Ranking variants of a minibinder against nuclear receptor 2C2-associated protein-like isoform X1

The target is nuclear receptor 2C2-associated protein-like isoform X1 from Thoracicalcarea.

Target sequence: MVISILPDARITVSSVLNRDVKQFGSKYLTDGDEETCWNSHQGSPQYICARLAAPRRPTELQLQFQGGFAGGDCWLEAGDAPDQLRRLHAFYPENVNRLQTFPVDCPEPVTHVKVVFNTSTDFFGRVVVYKFDLLADESPKTAADDPAT

Starting binder sequence: GISRRSRAVMTILDMYINAEDPDLELIIKTIKSVLEHGELEPAARAVIEKLLKQAQDLLAAQQ

Folding the sequences together gives this model.
């Protein structure tokens, strides 16, 4: 069973259309409202950064785009500081409105995850994202039982 | 009516068409992608189809 690791996480983004965070800001990525969105500036790359409240090993990425403004060539980065990220692997969204789920291969717990939209299905490089979530196994409760000394 | 999602899309496309020296070929490709892959209410689709025709007419006038 997987659970979201984004409660209490700090979410930032690469850019916001017209710097209008009230209308298109990063808060709409996790607010549970399918009518609100993060709308980036044009240009590539665009990205989402998550600073997790505790070290976690994400196993799933969820994204919901607006068809026409989806990520194209994308990848994940992870690490323990914003300047110490390493590339995990690529993923390739479909250009559709449906919520999409991608496996994440993160071999160790991390505190920082970056989702890079290196290209967009919009030829101007814009992405429009209604939902972003990172999920991990429900092991934080069993991590206290970890026999590691 | 027209949802907040669809209004945001229409705003983006209108912005592209009204930019200084618009790249009409890329704008047309983007609008076609939205019409093909977006989940648009009929009213929003009709507006976006009019934007497509506008962009196509502008491109034809340049040629």
């Amino acid at each position: 069973m997987v659970i979201s690791i984004l409660p209490d996480a700090r979410i930032t983004v690469s850019s916001v259309l017209n710097r209008d965070v009230k209308q298109f800001g990063s808060k709409y990525l996790t607010d549970g409202d399918e009518e609100t969105c993060w709308n980036s500036h044009q240009g590539s790359p665009q990205y989402i950064c998550a600073r997790l409240a505790a070290p976690r090993r994400p196993t799933e990425l969820q994204l919901q785009f607006q068809g026409g403004f989806a990520g194209g060539d994308c990848w994940l980065e992870a690490g323990d500081a914003p300047d110490q990220l390493r590339r995990l692997h690529a993923f390739y969204p479909e250009n559709v409105n449906r919520l999409q789920t991608f496996p994440v291969d993160c071999p160790e717990p991390v505190t920082h995850v970056k989702v890079v939209f290196n290209t967009s299905t919009d030829f101007f490089g814009r992405v429009v994202v209604y939902k972003f979530d990172l999920l991990a196994d429900e092991s934080p409760k069993t991590a206290a039982d970890d026999p590691a000394t | 009516g027209i949802s907040r999602r669809s209004r945001a899309v229409m705003t983006i496309l209108d912005m592209y068409i009204n930019a200084e020296d618009p790249d009409l070929e890329l704008i047309i490709k983007t609008i076609k992608s939205v019409l093909e892959h977006g989940e648009l209410e009929p009213a929003a689709r009709a507006v976006i189809e009019k934007l497509l025709k506008q962009a196509q007419d502008l491109l034809a006038a340049q040629q």

All structures and binding effects here are computed predictions, not measurements.

Round 1. Are L26T and I27T, in the binder's second helix, predicted to bring a gain in affinity?

Result: Yes, predicted affinity improves greatly, and this variant becomes the working design. Thr26 rests against the target's Phe123 and Phe124 as leucine did, while Thr27 only grazes Phe124, where isoleucine packed. Smaller, more polar side chains may suit this edge, but the contacts do not explain the gain or show which edit matters.

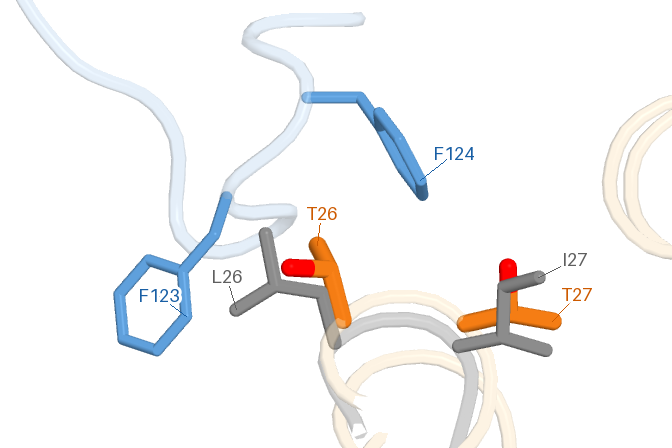
L26T and I27T beside target Phe123 and Phe124, with old side chains gray, new ones orange and target residues blue. In every panel, a dashed line is a polar contact in that particular model; the description keeps to bonds found in a majority of the models.

Round 2. Would T11Y with L24F be expected to disrupt binding?

Result: No, the pair enhances predicted binding, and both edits are kept. In the first helix, Thr11 had no stable contact, whereas Tyr11 reaches target Leu17 and hydrogen-bonds to target Asn18. Position 24, in the second helix, has no lasting contact either way. The tyrosine's reach may help, though its effect is not isolated.

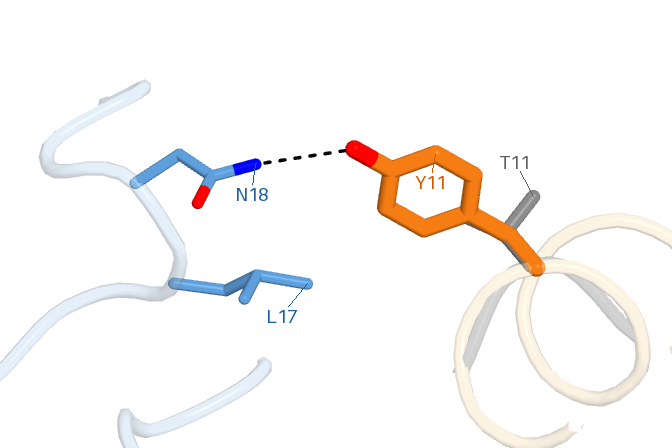
T11Y with target Leu17 and Asn18.

Round 3. How would you characterise the predicted outcome of Y16I with H37L?

Result: Severely impaired binding in the model, so neither is kept. Binder Tyr16 hydrogen-bonded to target Asp122 and Arg126, and binder His37 to the backbone of target Asn95. The variant cannot be placed reliably, plausibly because isoleucine and leucine side chains cannot make those bonds.

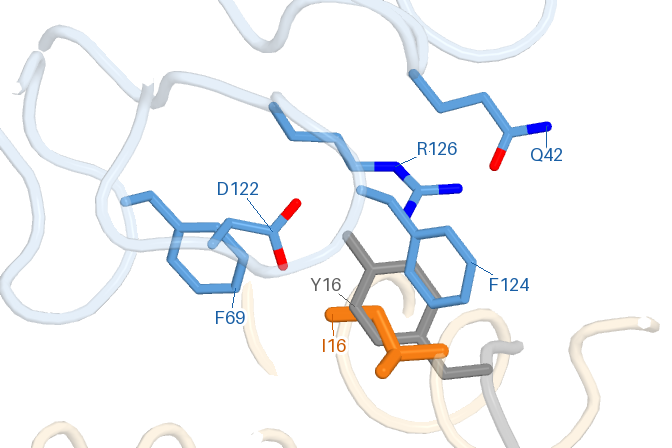
Y16I with target Asp122, Phe124 and Arg126.

Round 4. What binding outcome is expected for K29M relative to the working design?

Result: Likely comparable, and Lys29 stays. Both side chains lean from the second helix onto target Phe123, suggesting that this contact uses lysine's hydrocarbon stretch more than its charge.

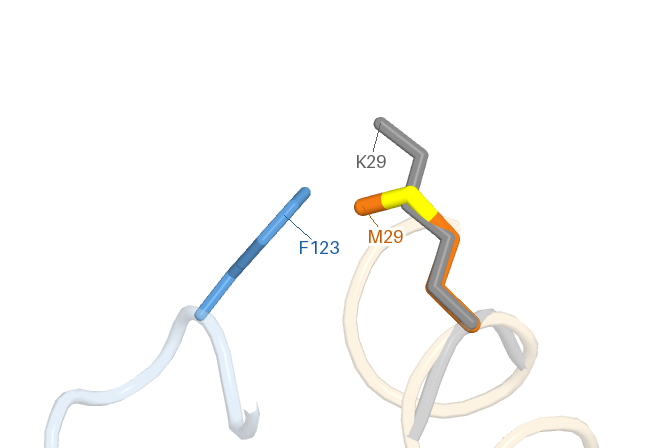
K29M beside target Phe123.

Round 5. Does V34M raise predicted binding?

Result: It doesn't; it lowers it sharply, and Val34 stays. Valine, in the second helix, sits against target Phe69, and methionine extends to target Gly67 and Gly68 too. Binder Gly38 gains backbone hydrogen bonds, but binder Thr30 leaves Phe69 and binder Glu39 loses its bond to target Asn97. The longer side chain may shift the binder's seating.

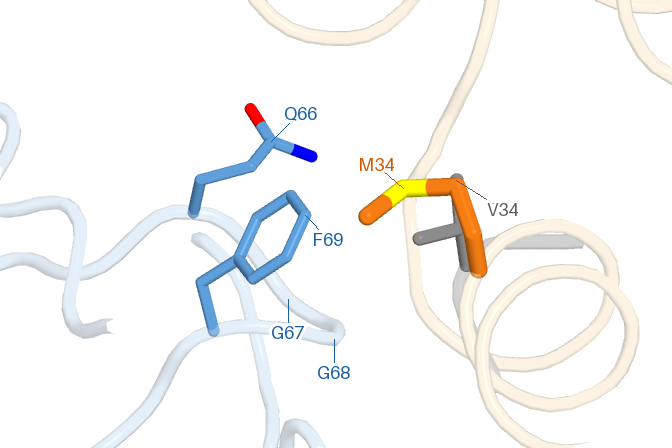
V34M with target Gly67, Gly68 and Phe69.

Round 6. Is D23Y with T30H a predicted gain-of-affinity pair?

Result: No, predicted affinity falls steeply, and both are dropped. Asp23, in a binder loop, lay against target Phe124, while binder Thr30 touched target Phe69 and hydrogen-bonded to target Asp122. No dependable bound arrangement emerges. Either new ring could crowd the site.

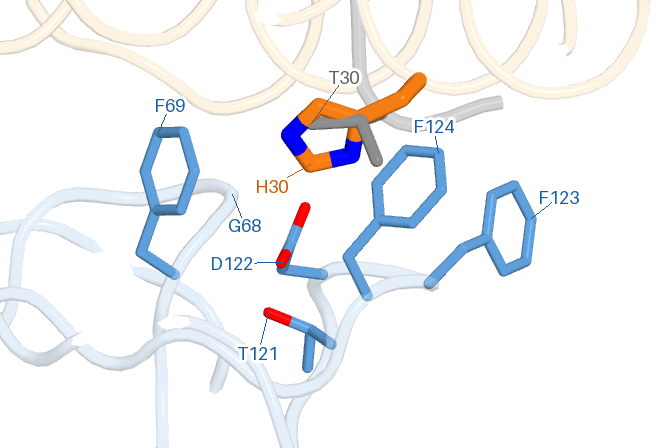
T30H with target Phe69, Asp122 and Phe124.

Round 7. Would A8T disrupt binding in the model?

Result: No, it enhances modelled binding and joins the working design. Ala8, in the first helix, only brushed target Phe24; threonine also brushes target Cys37 and Asn39. A little extra bulk may fill this partly polar spot, although the contacts remain light.

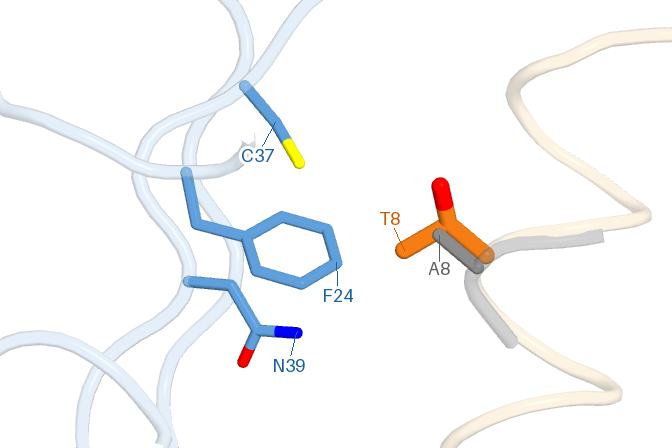
A8T with target Phe24, Cys37 and Asn39.

Round 8. How is binding predicted to respond to Y16M with T30R?

Result: Greatly impaired binding is predicted, and neither edit is kept. Binder Tyr16 and Thr30 both hydrogen-bonded to target Asp122, and the variant has no trustworthy placement. Arginine could in principle pair with that aspartate, but its bulk, the loss of tyrosine, or both may outweigh this.

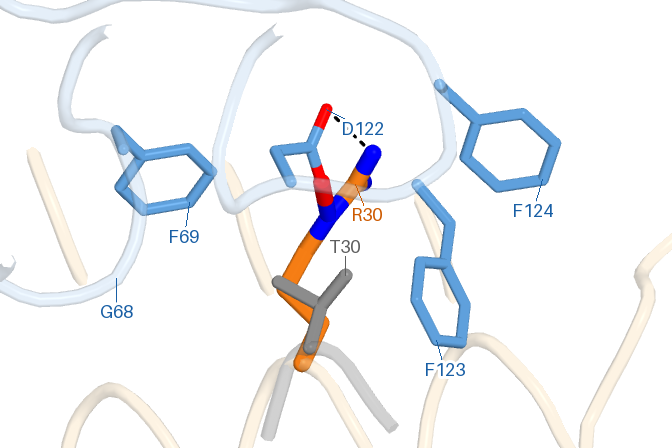
T30R with target Phe69, Asp122 and Phe124.

Round 9. Relative to the working design, what is expected of Y11F with T30V?

Result: Likely comparable binding, so the working design stands. Binder Phe11 meets target Leu17 and Phe24, just as Tyr11 now does. Binder Val30 gives up the hydrogen bond to target Asp122 but nestles against that residue, Phe69 and Phe124. Neither hydroxyl seems essential when shape is preserved.

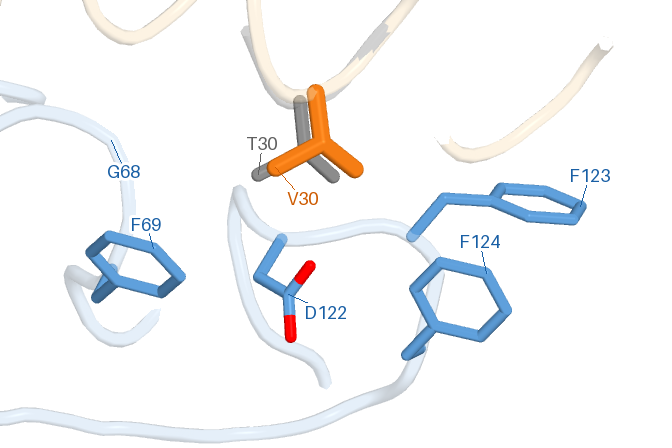
T30V with target Phe69, Asp122 and Phe124.

Round 10. Do Y11I and H37N together raise predicted binding?

Result: They don't; predicted binding is flat, and neither is adopted. Binder Ile11 loses target Leu17 and only skims target Gln23 and Phe24. Binder Asn37 touches target Gly67 and Asn95 without histidine's hydrogen bond, and binder Ile12 gains target Asn39. Both positions appear tolerant, though opposing effects could cancel.

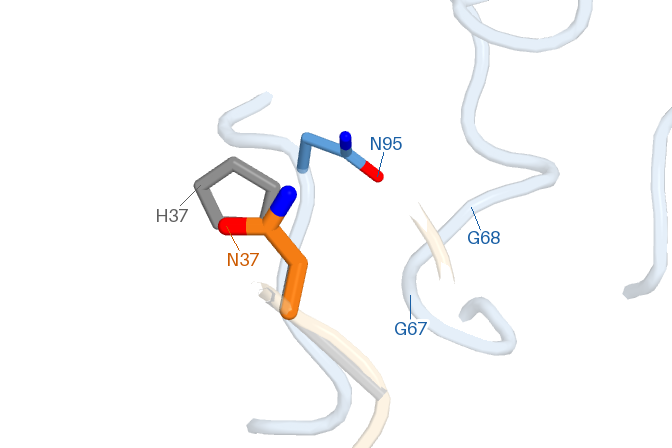
H37N with target Gly67, Gly68 and Asn95.

Round 11. Is T30A predicted to be a gain-of-affinity edit?

Result: No, predicted affinity is essentially unchanged, and Thr30 stays. Alanine loses the contact with target Phe69 and the hydrogen bond to target Asp122, which it scarcely reaches. This suggests that threonine's interactions add little overall.

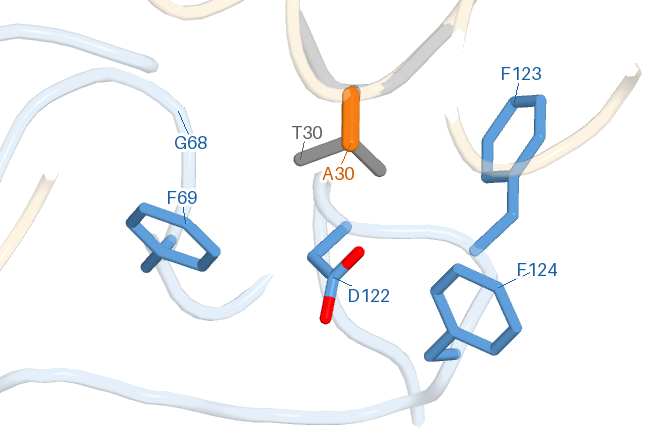
T30A with target Phe69 and Asp122.

Round 12. Would Y16V with E39Y be expected to disrupt binding?

Result: Yes, predicted binding is badly disrupted, and both are dropped. Binder Val16 still touches target Phe124 but loses the hydrogen bonds to target Asp122 and Arg126, and binder Ile12 trades Arg126 for target Asn39. Tyr39, in a binder loop, keeps glutamate's contact with target Asn97 and adds a backbone hydrogen bond. Losing Tyr16 seems the likelier cause, though it is not tested alone.

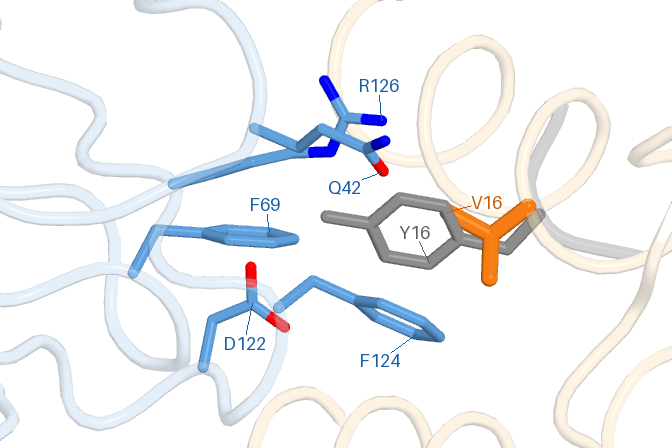
Y16V with target Asp122, Phe124 and Arg126.

Round 13. How would you characterise modelled binding after T8I with I12R?

Result: Heavily impaired in the model, so the working design is retained. Binder Thr8 made only glancing contacts, while binder Ile12 pressed against target Phe69 and Arg126. The variant's position is uncertain. Arginine may be repelled by Arg126 and fit poorly beside Phe69, though isoleucine at position 8 could contribute.

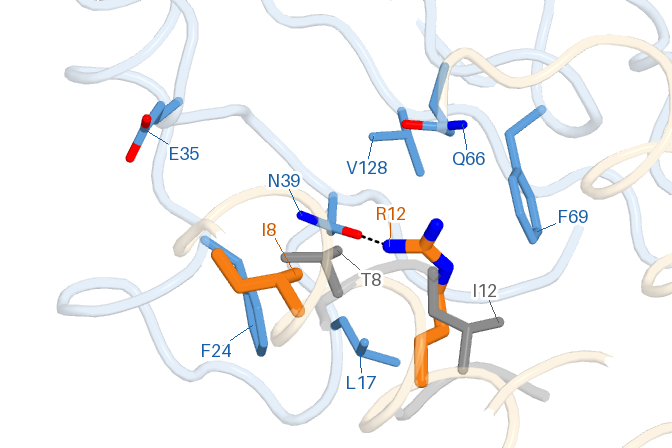
T8I and I12R with target Phe24, Asn39 and Phe69.

Round 14. How is T27K expected to bind relative to the working design?

Result: Likely impaired, so Thr27 stays. Lysine lies against target Phe124, which threonine only grazed. Binder Asp23 loses its contact with that ring, while binder Tyr16 gains packing against target Arg126. A larger side chain here may displace its neighbour, so closer contact need not help.

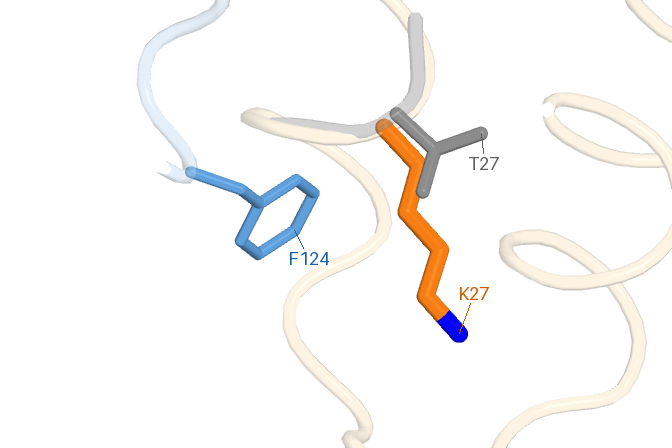
T27K beside target Phe124.

Round 15. Does G38N raise computed binding?

Result: It doesn't; it lowers it, and Gly38 stays. This loop glycine hydrogen-bonded through its backbone to target Gln66. Asparagine bonds to Gln66 and the backbone of target Gly67, but binder Glu39 comes off target Asn97. The loop may need a backbone shape that glycine adopts more easily.

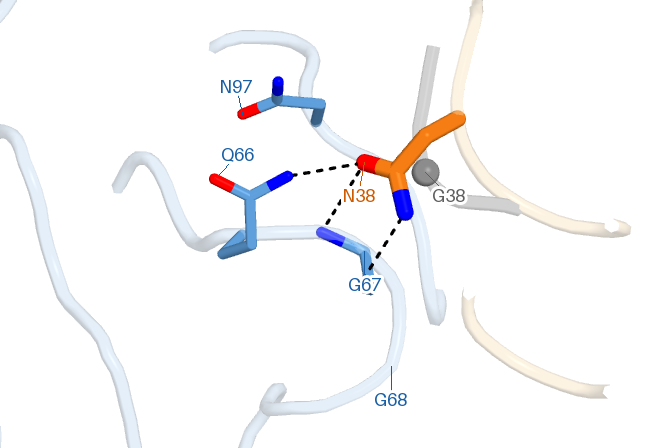
G38N with target Gln66, Gly67 and Asn97.

Round 16. Are R5Y and K29R together predicted to gain affinity?

Result: No, they greatly reduce predicted affinity and are dropped. Arg5, in the first helix, formed a salt bridge with target Glu35. Tyrosine still touches target Glu35 and Tyr130 and bonds to the backbone of target Glu34, but the salt bridge goes, as do the backbone bonds from binder positions 4 and 5 to Glu35. Binder Arg29 meets target Phe123 as lysine did, so the lost charge at position 5 is the likelier, unproven, cause.

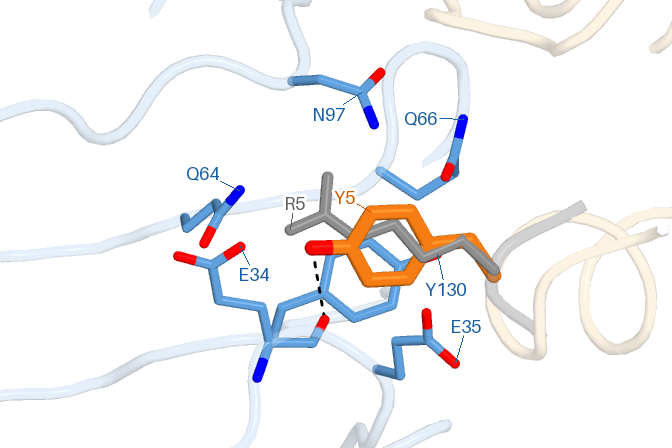
R5Y with target Glu34, Glu35 and Tyr130.

The best design overall is that of round 7, carrying A8T, T11Y, L24F, L26T and I27T. It is predicted to bind far better than the start.

Final sequence: GISRRSRTVMYILDMYINAEDPDFETTIKTIKSVLEHGELEPAARAVIEKLLKQAQDLLAAQQ

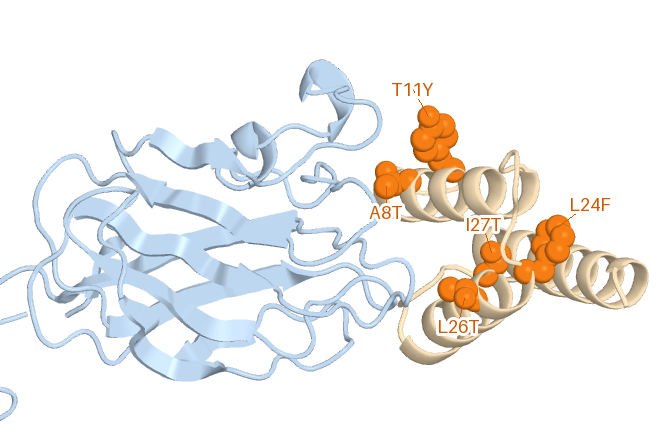
The whole final complex, with the target pale blue, the binder pale orange and side chains that differ from the start as orange spheres.

On the binder's first helix, the predictions favor a positive Arg5 beside target Glu35, a hydrophobic Ile12 against target Phe69, and Tyr16 bonding to target Asp122 and Arg126, although the evidence for each comes from paired edits. They also prefer threonine to alanine at position 8. Further along the binder, they favor compact residues: threonines at 26 and 27 near target Phe124, a small side chain at 30, valine at 34 and glycine at 38. Binder positions 11, 29 and 37 look more forgiving. The changes to avoid are those that remove the first helix's salt bridge or Tyr16 hydrogen bonds, put a positive charge at 12, or add bulk at 27, 34, 38 and probably 30.